# Shaping a nanobody against an SgrR family regulator

The target was an SgrR family transcriptional regulator from Bacillaceae, possibly a single domain of it. The site combined helical surfaces with neighbouring loops, and mixed acidic side chains with aromatic and aliphatic ones.

Target sequence: MMRYGTYYLQLCDLFSTEDLIEVPLTRLAEEWKITTRYAKKIIQELHKQQIIEWTPGRGRGNLSKLRLLYDKHEVVIGLAKEHVRKRKIQEAFSVIQTHAPEVKENFVDWLSDPSL

Starting nanobody (VHH): QVQLVESGGGPVEAGGSLRLSCAASGRTTDIYGMAWFRQAPGKEREFLSVLRRYSGRISIADSVKGRFTMSRDPAKITVYLQMNGLKPEDTAVYYCAAITELGPYLASDPRAYSDWGQGTQVTVSS

This is the structural model for those sequences.
């Protein structure tokens, strides 16, 4: 299960096409309406799970360098598939409806694949 | 499990063009992306290009940008690699690969790919 998947989806929305993102953690904290300490915890966990690459900021107002390893639609589908594996079908559709309803048909195709 | 079949390789003169195809079958609904790699004798596999299924985004390696382009057939699970201005150093086995599980590797890393084709030989003569 991807911890902090909602925060990752917000990173995708904020920096959708950037190959390398340079952003201070204070800006992320402001966007997420949380403390900078908690924003750092989220980034550390995403990095630990290798969902992002992260180089902590130093000497430039704490500007972090990030690389997002998955696009938004991949993350939404991946999270929904994890919910199905845990027999949480309602939660799977909720993730899709909340974050990327446009991939619903792709997800239904996957769910209906008889080779499952 | 996804099966991948490349085609379109062969001999070609320097400066020429080839179009490679890769058709996917099996559990193709599991695919997150499809990519092209190549491997010259004595070298490691080199990332060339990846197409992301859900966004449609294509990324291409700087080393071949401007000469190689990737595309897909909207009606099939098939991707193409158009190679123009071919040089003898492009001689290699060209592989199609698929991402079917999200893992800890960048798309440029061969370890990101769970399924591979058998490869198609491209030989560029001078």
């Amino acid at each position: 299960m991807m911890r902090y998947g909602t925060y990752y989806l917000q990173l995708c929305d904020l920096f959708s096409t950037e190959d390398l993102i340079e952003v201070p953690l204070t800006r992320l904290a402001e966007e997420w309406k949380i403390t900078t300490r908690y924003a750092k915890k989220i980034i550390q966990e995403l990095h630990k799970q290798q969902i992002i690459e992260w180089t902590p900021g130093r000497g430039r107002g704490n500007l972090s360098k990030l690389r997002l390893l998955y696009d938004k639609h991949e993350v939404v589908i991946g999270l929904a598939k994890e919910h199905v594996r845990k027999r949480k079908i309602q939660e799977a559709f909720s993730v899709i409806q909340t974050h990327a309803p446009e991939v619903k048909e792709n997800f239904v195709d996957w769910l209906s694949d008889p080779s499952l | 499990q996804v099966q991948l079949v490349e085609s379109g390789g062969g001999p070609v003169e320097a400066g020429g063009s080839l179009r490679l195809s890769c058709a996917a079958s099996g559990r193709t609904t599991d695919i997150y992306g499809m990519a092209w790699f190549r491997q010259a004798p004595g070298k490691e596999r080199e990332f060339l290009s990846v197409l992301r299924r859900y966004s449609g985004r294509i990324s291409i390696a700087d080393s071949v940008k401007g000469r190689f382009t990737m595309s897909r057939d909207p009606a099939k699970i098939t991707v193409y690699l158009q190679m123009n201005g071919l040089k003898p150093e492009d001689t290699a086995v060209y592989y199609c690969a698929a991402i079917t599980e999200l893992g800890p590797y960048l798309a440029s890393d061969p370890r990101a790919y769970s399924d591979w084709g058998q490869g198609t030989q491209v030989t560029v003569s001078s």

Numbering runs sequentially along each chain, without an antibody scheme. All structures and outcomes here came from a structure prediction model, so real binding may differ.

## The CDR1 and CDR2 tyrosines

Round 1 tried Y32G+Y54H. In CDR1, Tyr32 lay against the target's Glu74, Ile77 and Lys81 and hydrogen-bonded to that lysine, while Tyr54 in CDR2 covered target His73, Ile77 and Asn106. The pair came out behind in the prediction and was dropped. The model could not place the variant reliably. Losing aromatic cover around Ile77 was a plausible cause, but the two substitutions could not be judged separately.

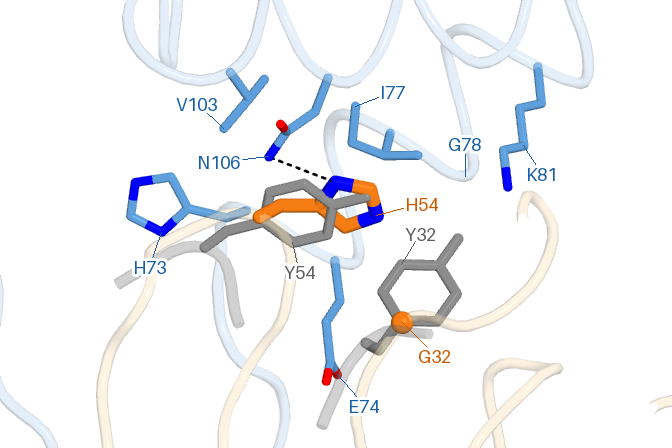
Y32G+Y54H near target His73, Glu74, Ile77, Lys81 and Asn106, with old side chains gray, new ones orange and target residues blue. The close-ups each come from a single predicted structure, whose polar contacts are dashed; a bond that most other predictions lack is treated as absent in the text.

## CDR3 beside the target's glutamines

Round 2 made P104G, replacing a proline that only grazed target Gln50. It came out about level and was not kept. Gly104 brushed target Gln49, Gln50 and Tyr70, and the backbone of binder Tyr105 gained a hydrogen bond to Tyr70. Added flexibility may have offset that gain.

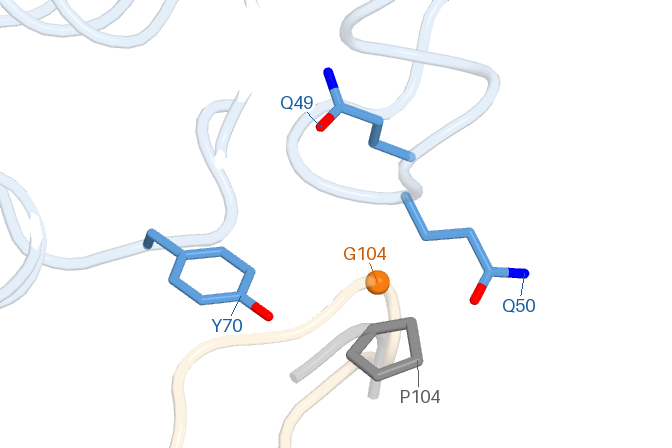
P104G beside target Gln49, Gln50 and Tyr70.

In round 3, P104Q replaced the same proline at the edge of target Gln50. The prediction was again about even, so the starting sequence remained the working design. The same Tyr105 backbone bond appeared, but the glutamine only skimmed target Met1 and Gln49, apparently finding no firm partner for its amide.

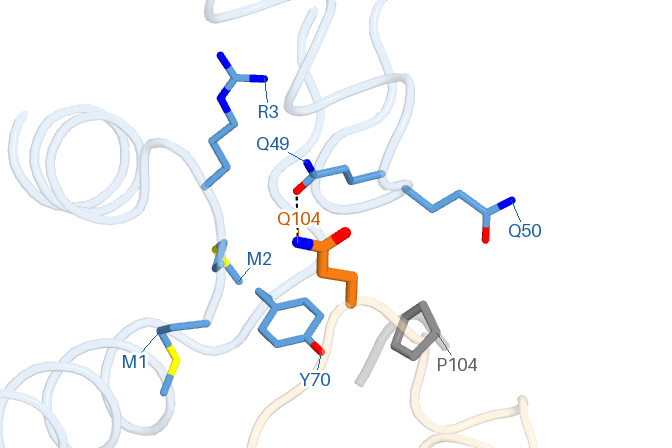
P104Q with target Met1, Gln49, Gln50 and Tyr70.

## CDR1 and the flanking contacts

Round 4 introduced G33L in CDR1, where the glycine had no stable contact with the target. This came out far ahead in the prediction and became the working design. Leu33 made only marginal contact with target Glu74, too little to explain the result. The larger side chain may have supported the nanobody's loops and steadied the adjacent Tyr32.

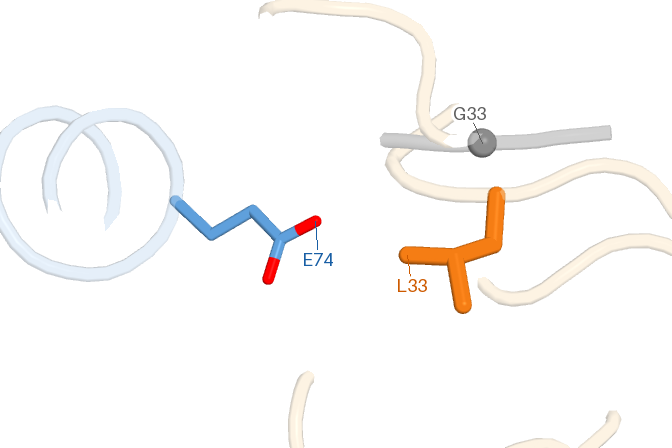
G33L near target Glu74.

Round 5 tested R27N. The binder's Arg27 formed a salt bridge with target Asp113, and both rested on and hydrogen-bonded to target Ser115. The variant fell behind in the prediction, and arginine stayed. Asn27 kept a hydrogen bond to Ser115 but lost the rest, probably for want of reach and positive charge.

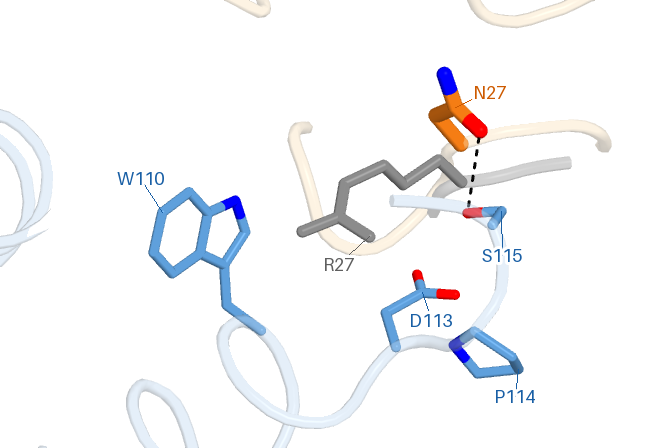
R27N with target Trp110, Asp113, Pro114 and Ser115.

D30Y+L106Y followed in round 6. Binder Asp30 had hydrogen-bonded to target Trp110, and Leu106 in CDR3 had leaned on target Leu69. The prediction put the pair far behind, and it was discarded. No dependable binding arrangement emerged. Either bulky ring might have crowded the interface, or the aspartate's hydrogen bond might have been missed.

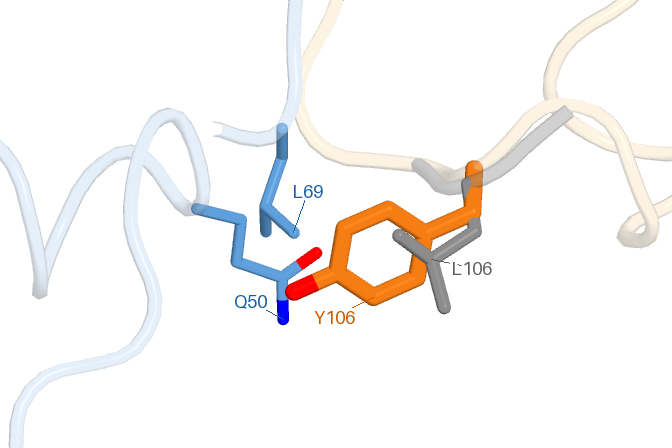
L106Y near target Gln50 and Leu69, with the variant overlaid on the earlier design's pose.

Round 7 combined R27L+D30K, replacing the arginine that held target Asp113 and Ser115 and the aspartate bonded to target Trp110. This came out far behind in the prediction and was also rejected. The nanobody sat differently, and neither new residue held a consistent contact. Leucine cannot form a salt bridge, and a lysine side chain cannot accept a hydrogen bond from tryptophan, so both may have contributed.

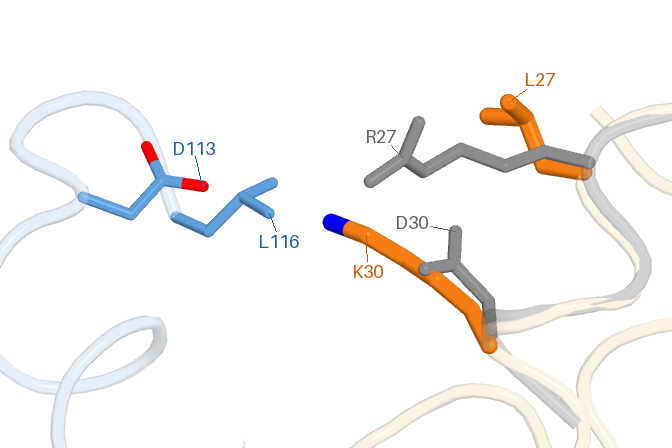
R27L+D30K near target Asp113 and Leu116, with the old binder overlaid on the new pose.

Round 8 repeated P104G, now with Leu33 present and the proline lightly touching target Gln49 and Gln50. It finished about level, leaving the working design unchanged. Gly104 made a main-chain hydrogen bond with the backbone of Gln49, but a new bond once more brought no clear predicted advantage.

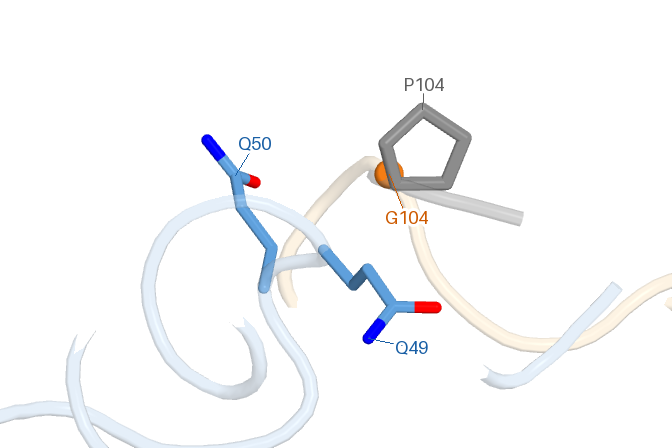
P104G beside target Gln49 and Gln50.

Round 9 made L33D, at the leucine that just reached target Glu74. Aspartate landed far behind in the prediction, so leucine was retained. The model found no convincing placement. A negative charge close to Glu74 could have been repelled, and it would also have been a poor substitute for any hydrophobic support within the nanobody.

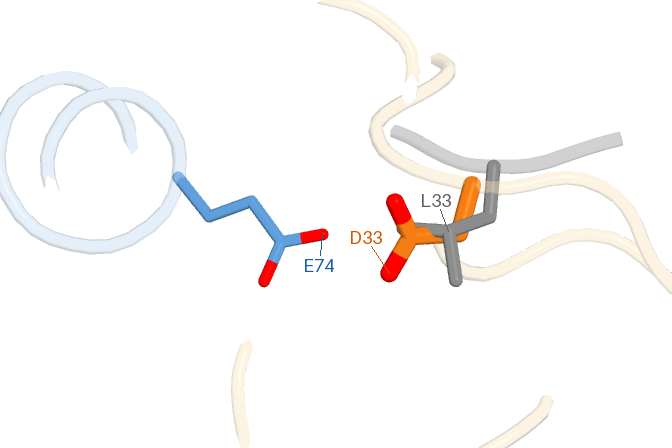
L33D near target Glu74.

In round 10, R27G removed the side chain that engaged target Asp113 and Ser115. It came out behind in the prediction and was set aside. Gly27 kept only a faint contact with Ser115. Together with the asparagine result, this suggested that the long, charged arginine was useful here.

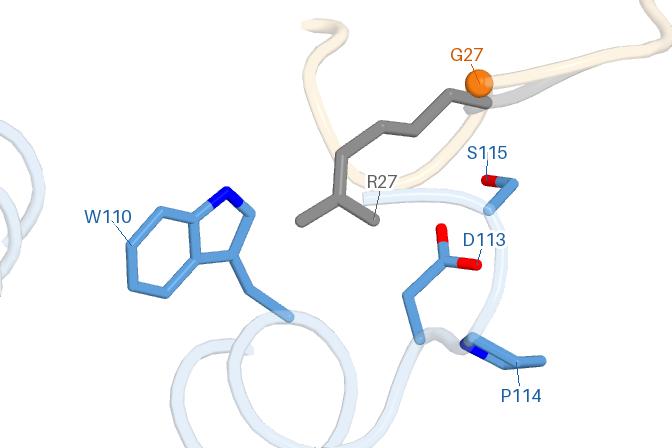
R27G with target Trp110, Asp113, Pro114 and Ser115.

Round 11 tried L106P, at the CDR3 leucine resting on target Leu69. Proline came out ahead in the prediction and joined Leu33 in the working design. It hardly touched Leu69, but binder Arg27 gained a hydrogen bond to the backbone of target Ser115 and contact with target Leu116. Because proline restricts the backbone, it may have favored a CDR3 shape that seated the whole nanobody better.

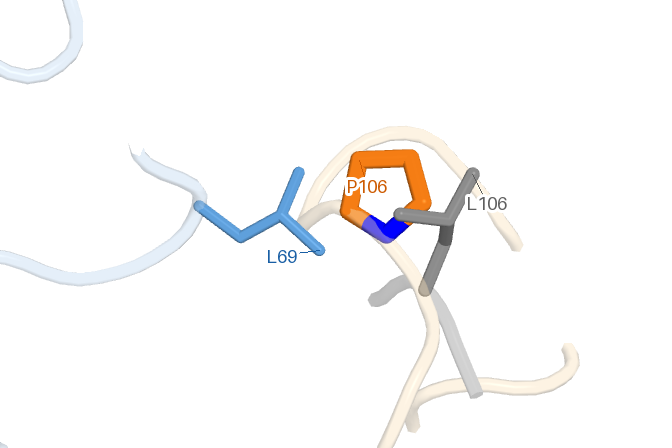
L106P beside target Leu69.

Round 12 applied L33A to the leucine, which by now sat against target Glu74. The prediction placed alanine behind, and it was not carried forward. Ala33 had no lasting target contact, and the nanobody shifted. Its Tyr54 gained hydrogen bonds to target Lys81 and, through the backbone, Asn106, while its Arg27 lost its hold on target Ser115. Like glycine, alanine was probably too small to give the support that leucine did.

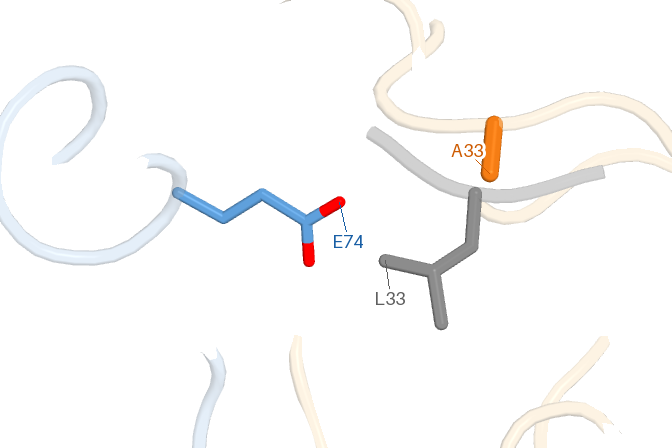
L33A near target Glu74.

## CDR2 and CDR3 on the helical face

Round 13 paired Y54N+L102F. Binder Tyr54 lay on target Ile77 and Asn106, and binder Leu102 on target Tyr70 and Glu74. The variant came out far behind in the prediction and was dropped. Its position on the target was uncertain. The missing tyrosine ring, the added bulk of phenylalanine, or both could have been responsible.

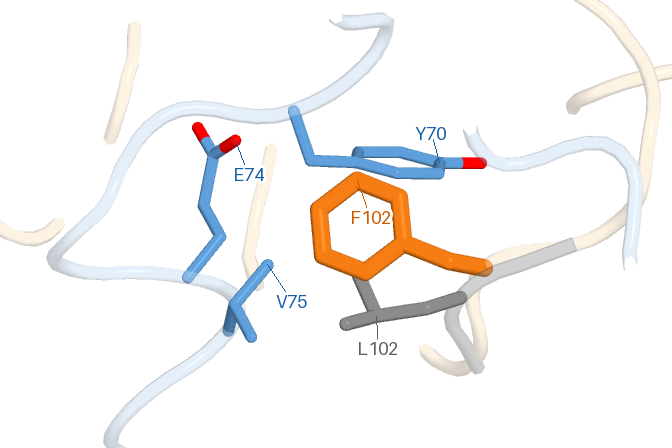
L102F near target Tyr70, Glu74 and Val75, with the variant superimposed on the earlier design's pose.

Round 14 made Y54G alone, taking away the ring that met target Ile77 and Asn106. It too ended far behind in the prediction, and tyrosine stayed. Again no reliable complex was modelled. This isolated position 54 as important, most likely because a broad ring can shield a hydrophobic side chain such as Ile77, although glycine may also have loosened CDR2.

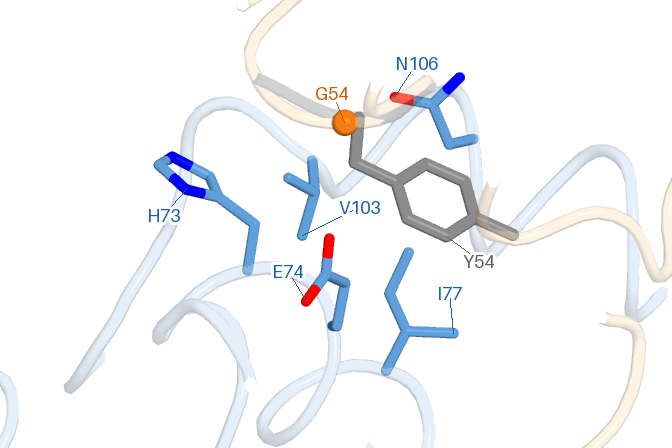
Y54G near target His73, Ile77 and Asn106, with the variant superimposed on the earlier design's pose.

## Around the target's Tyr70 and Trp110

Round 15 tested P104G+Y105G in CDR3. Pro104 now pressed against target Gln50, while Tyr105 only brushed target Leu69 and Tyr70. The pair came out ahead in the prediction and entered the working design. The Gly104 backbone hydrogen-bonded to Tyr70, and Gly105 lightly touched Gln50, Leu69 and Tyr70.

Contacts changed elsewhere too. Binder Arg52 exchanged its salt bridge and packing with target Glu74 for a hydrogen bond to the Leu69 backbone. Binder Ser55 and Leu102 gained contact with target Asp71 and Met2, respectively, while binder Thr29 lost its packing against target Asp109. Two glycines may have let the loop turn more closely around Tyr70. P104G had been neutral in earlier backgrounds, but Y105G was never tried alone, so the credit belonged to the pair.

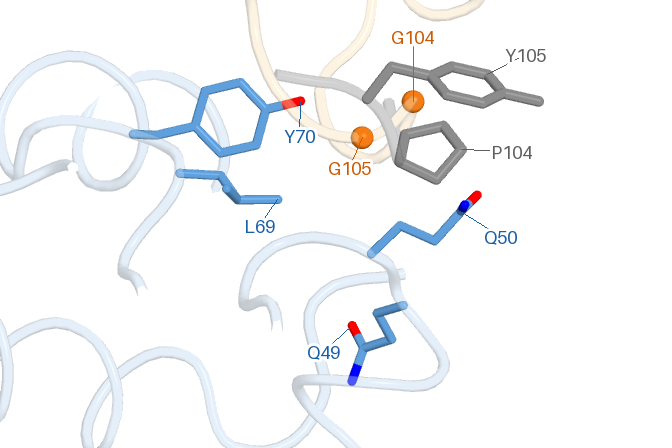
P104G+Y105G with target Gln49, Gln50, Leu69 and Tyr70.

Round 16 introduced T29Y in CDR1, where threonine lay against target Trp110 and Asp113 and hydrogen-bonded to the latter. The prediction came out about even, and threonine was kept. Tyr29 spread across target Asp109, Trp110 and Asp113 without that bond. The binder's Gly105 backbone gained a hydrogen bond to target Tyr70, while its Arg52 lost the one to target Leu69, so gains and losses appeared to cancel.

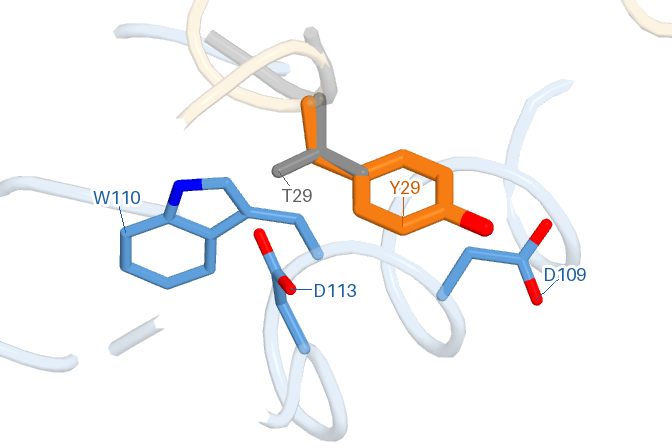
T29Y with target Asp109, Trp110 and Asp113.

## The interface as a whole

The best design carried G33L+P104G+Y105G+L106P. It came out far ahead of the start in the prediction, with a confidently modelled interface.

Final sequence: QVQLVESGGGPVEAGGSLRLSCAASGRTTDIYLMAWFRQAPGKEREFLSVLRRYSGRISIADSVKGRFTMSRDPAKITVYLQMNGLKPEDTAVYYCAAITELGGGPASDPRAYSDWGQGTQVTVSS

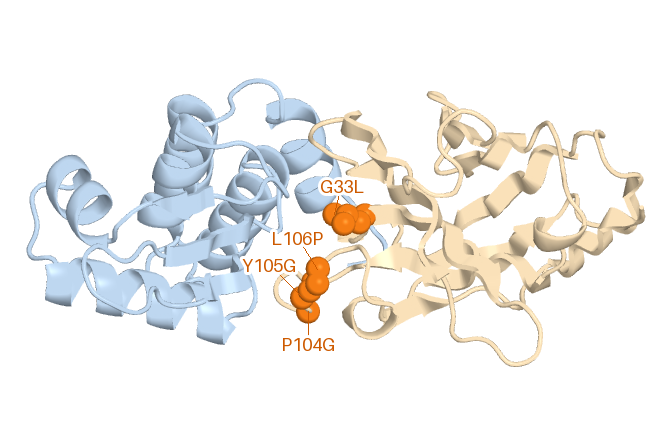
The final complex, with the target pale blue, the binder pale orange and side chains that differ from the start as orange spheres.

The predictions favored a binder with aromatic side chains on the target helix bearing Glu74 and Ile77, supplied by Tyr32 and Tyr54, with the direct evidence strongest for Tyr54. Nearby, binder Leu102 contacted target Met2, Tyr70, Glu74 and Val75. Polar CDR2 residues met the target's acidic groups, Arg52 pairing with Glu18, and Ser55 and Arg57 with Asp71, although none of the three was varied. In CDR1, arginine was preferred at 27, where it finally lay on target Leu116, while Thr29 and Asp30 hydrogen-bonded to target Asp113 and Trp110.

The predictions also favored residues that seemed to shape the loops: a sizeable hydrophobic leucine at 33, and a glycine pair followed by proline at 104 to 106, with the CDR3 backbone bonding to target Tyr70. They disfavored small or acidic residues at 33, asparagine or glycine at 27, and loss of the ring at 54. Substitutions at 30, 32 and 102 fell behind only as parts of pairs, which made them risky without showing which change was at fault.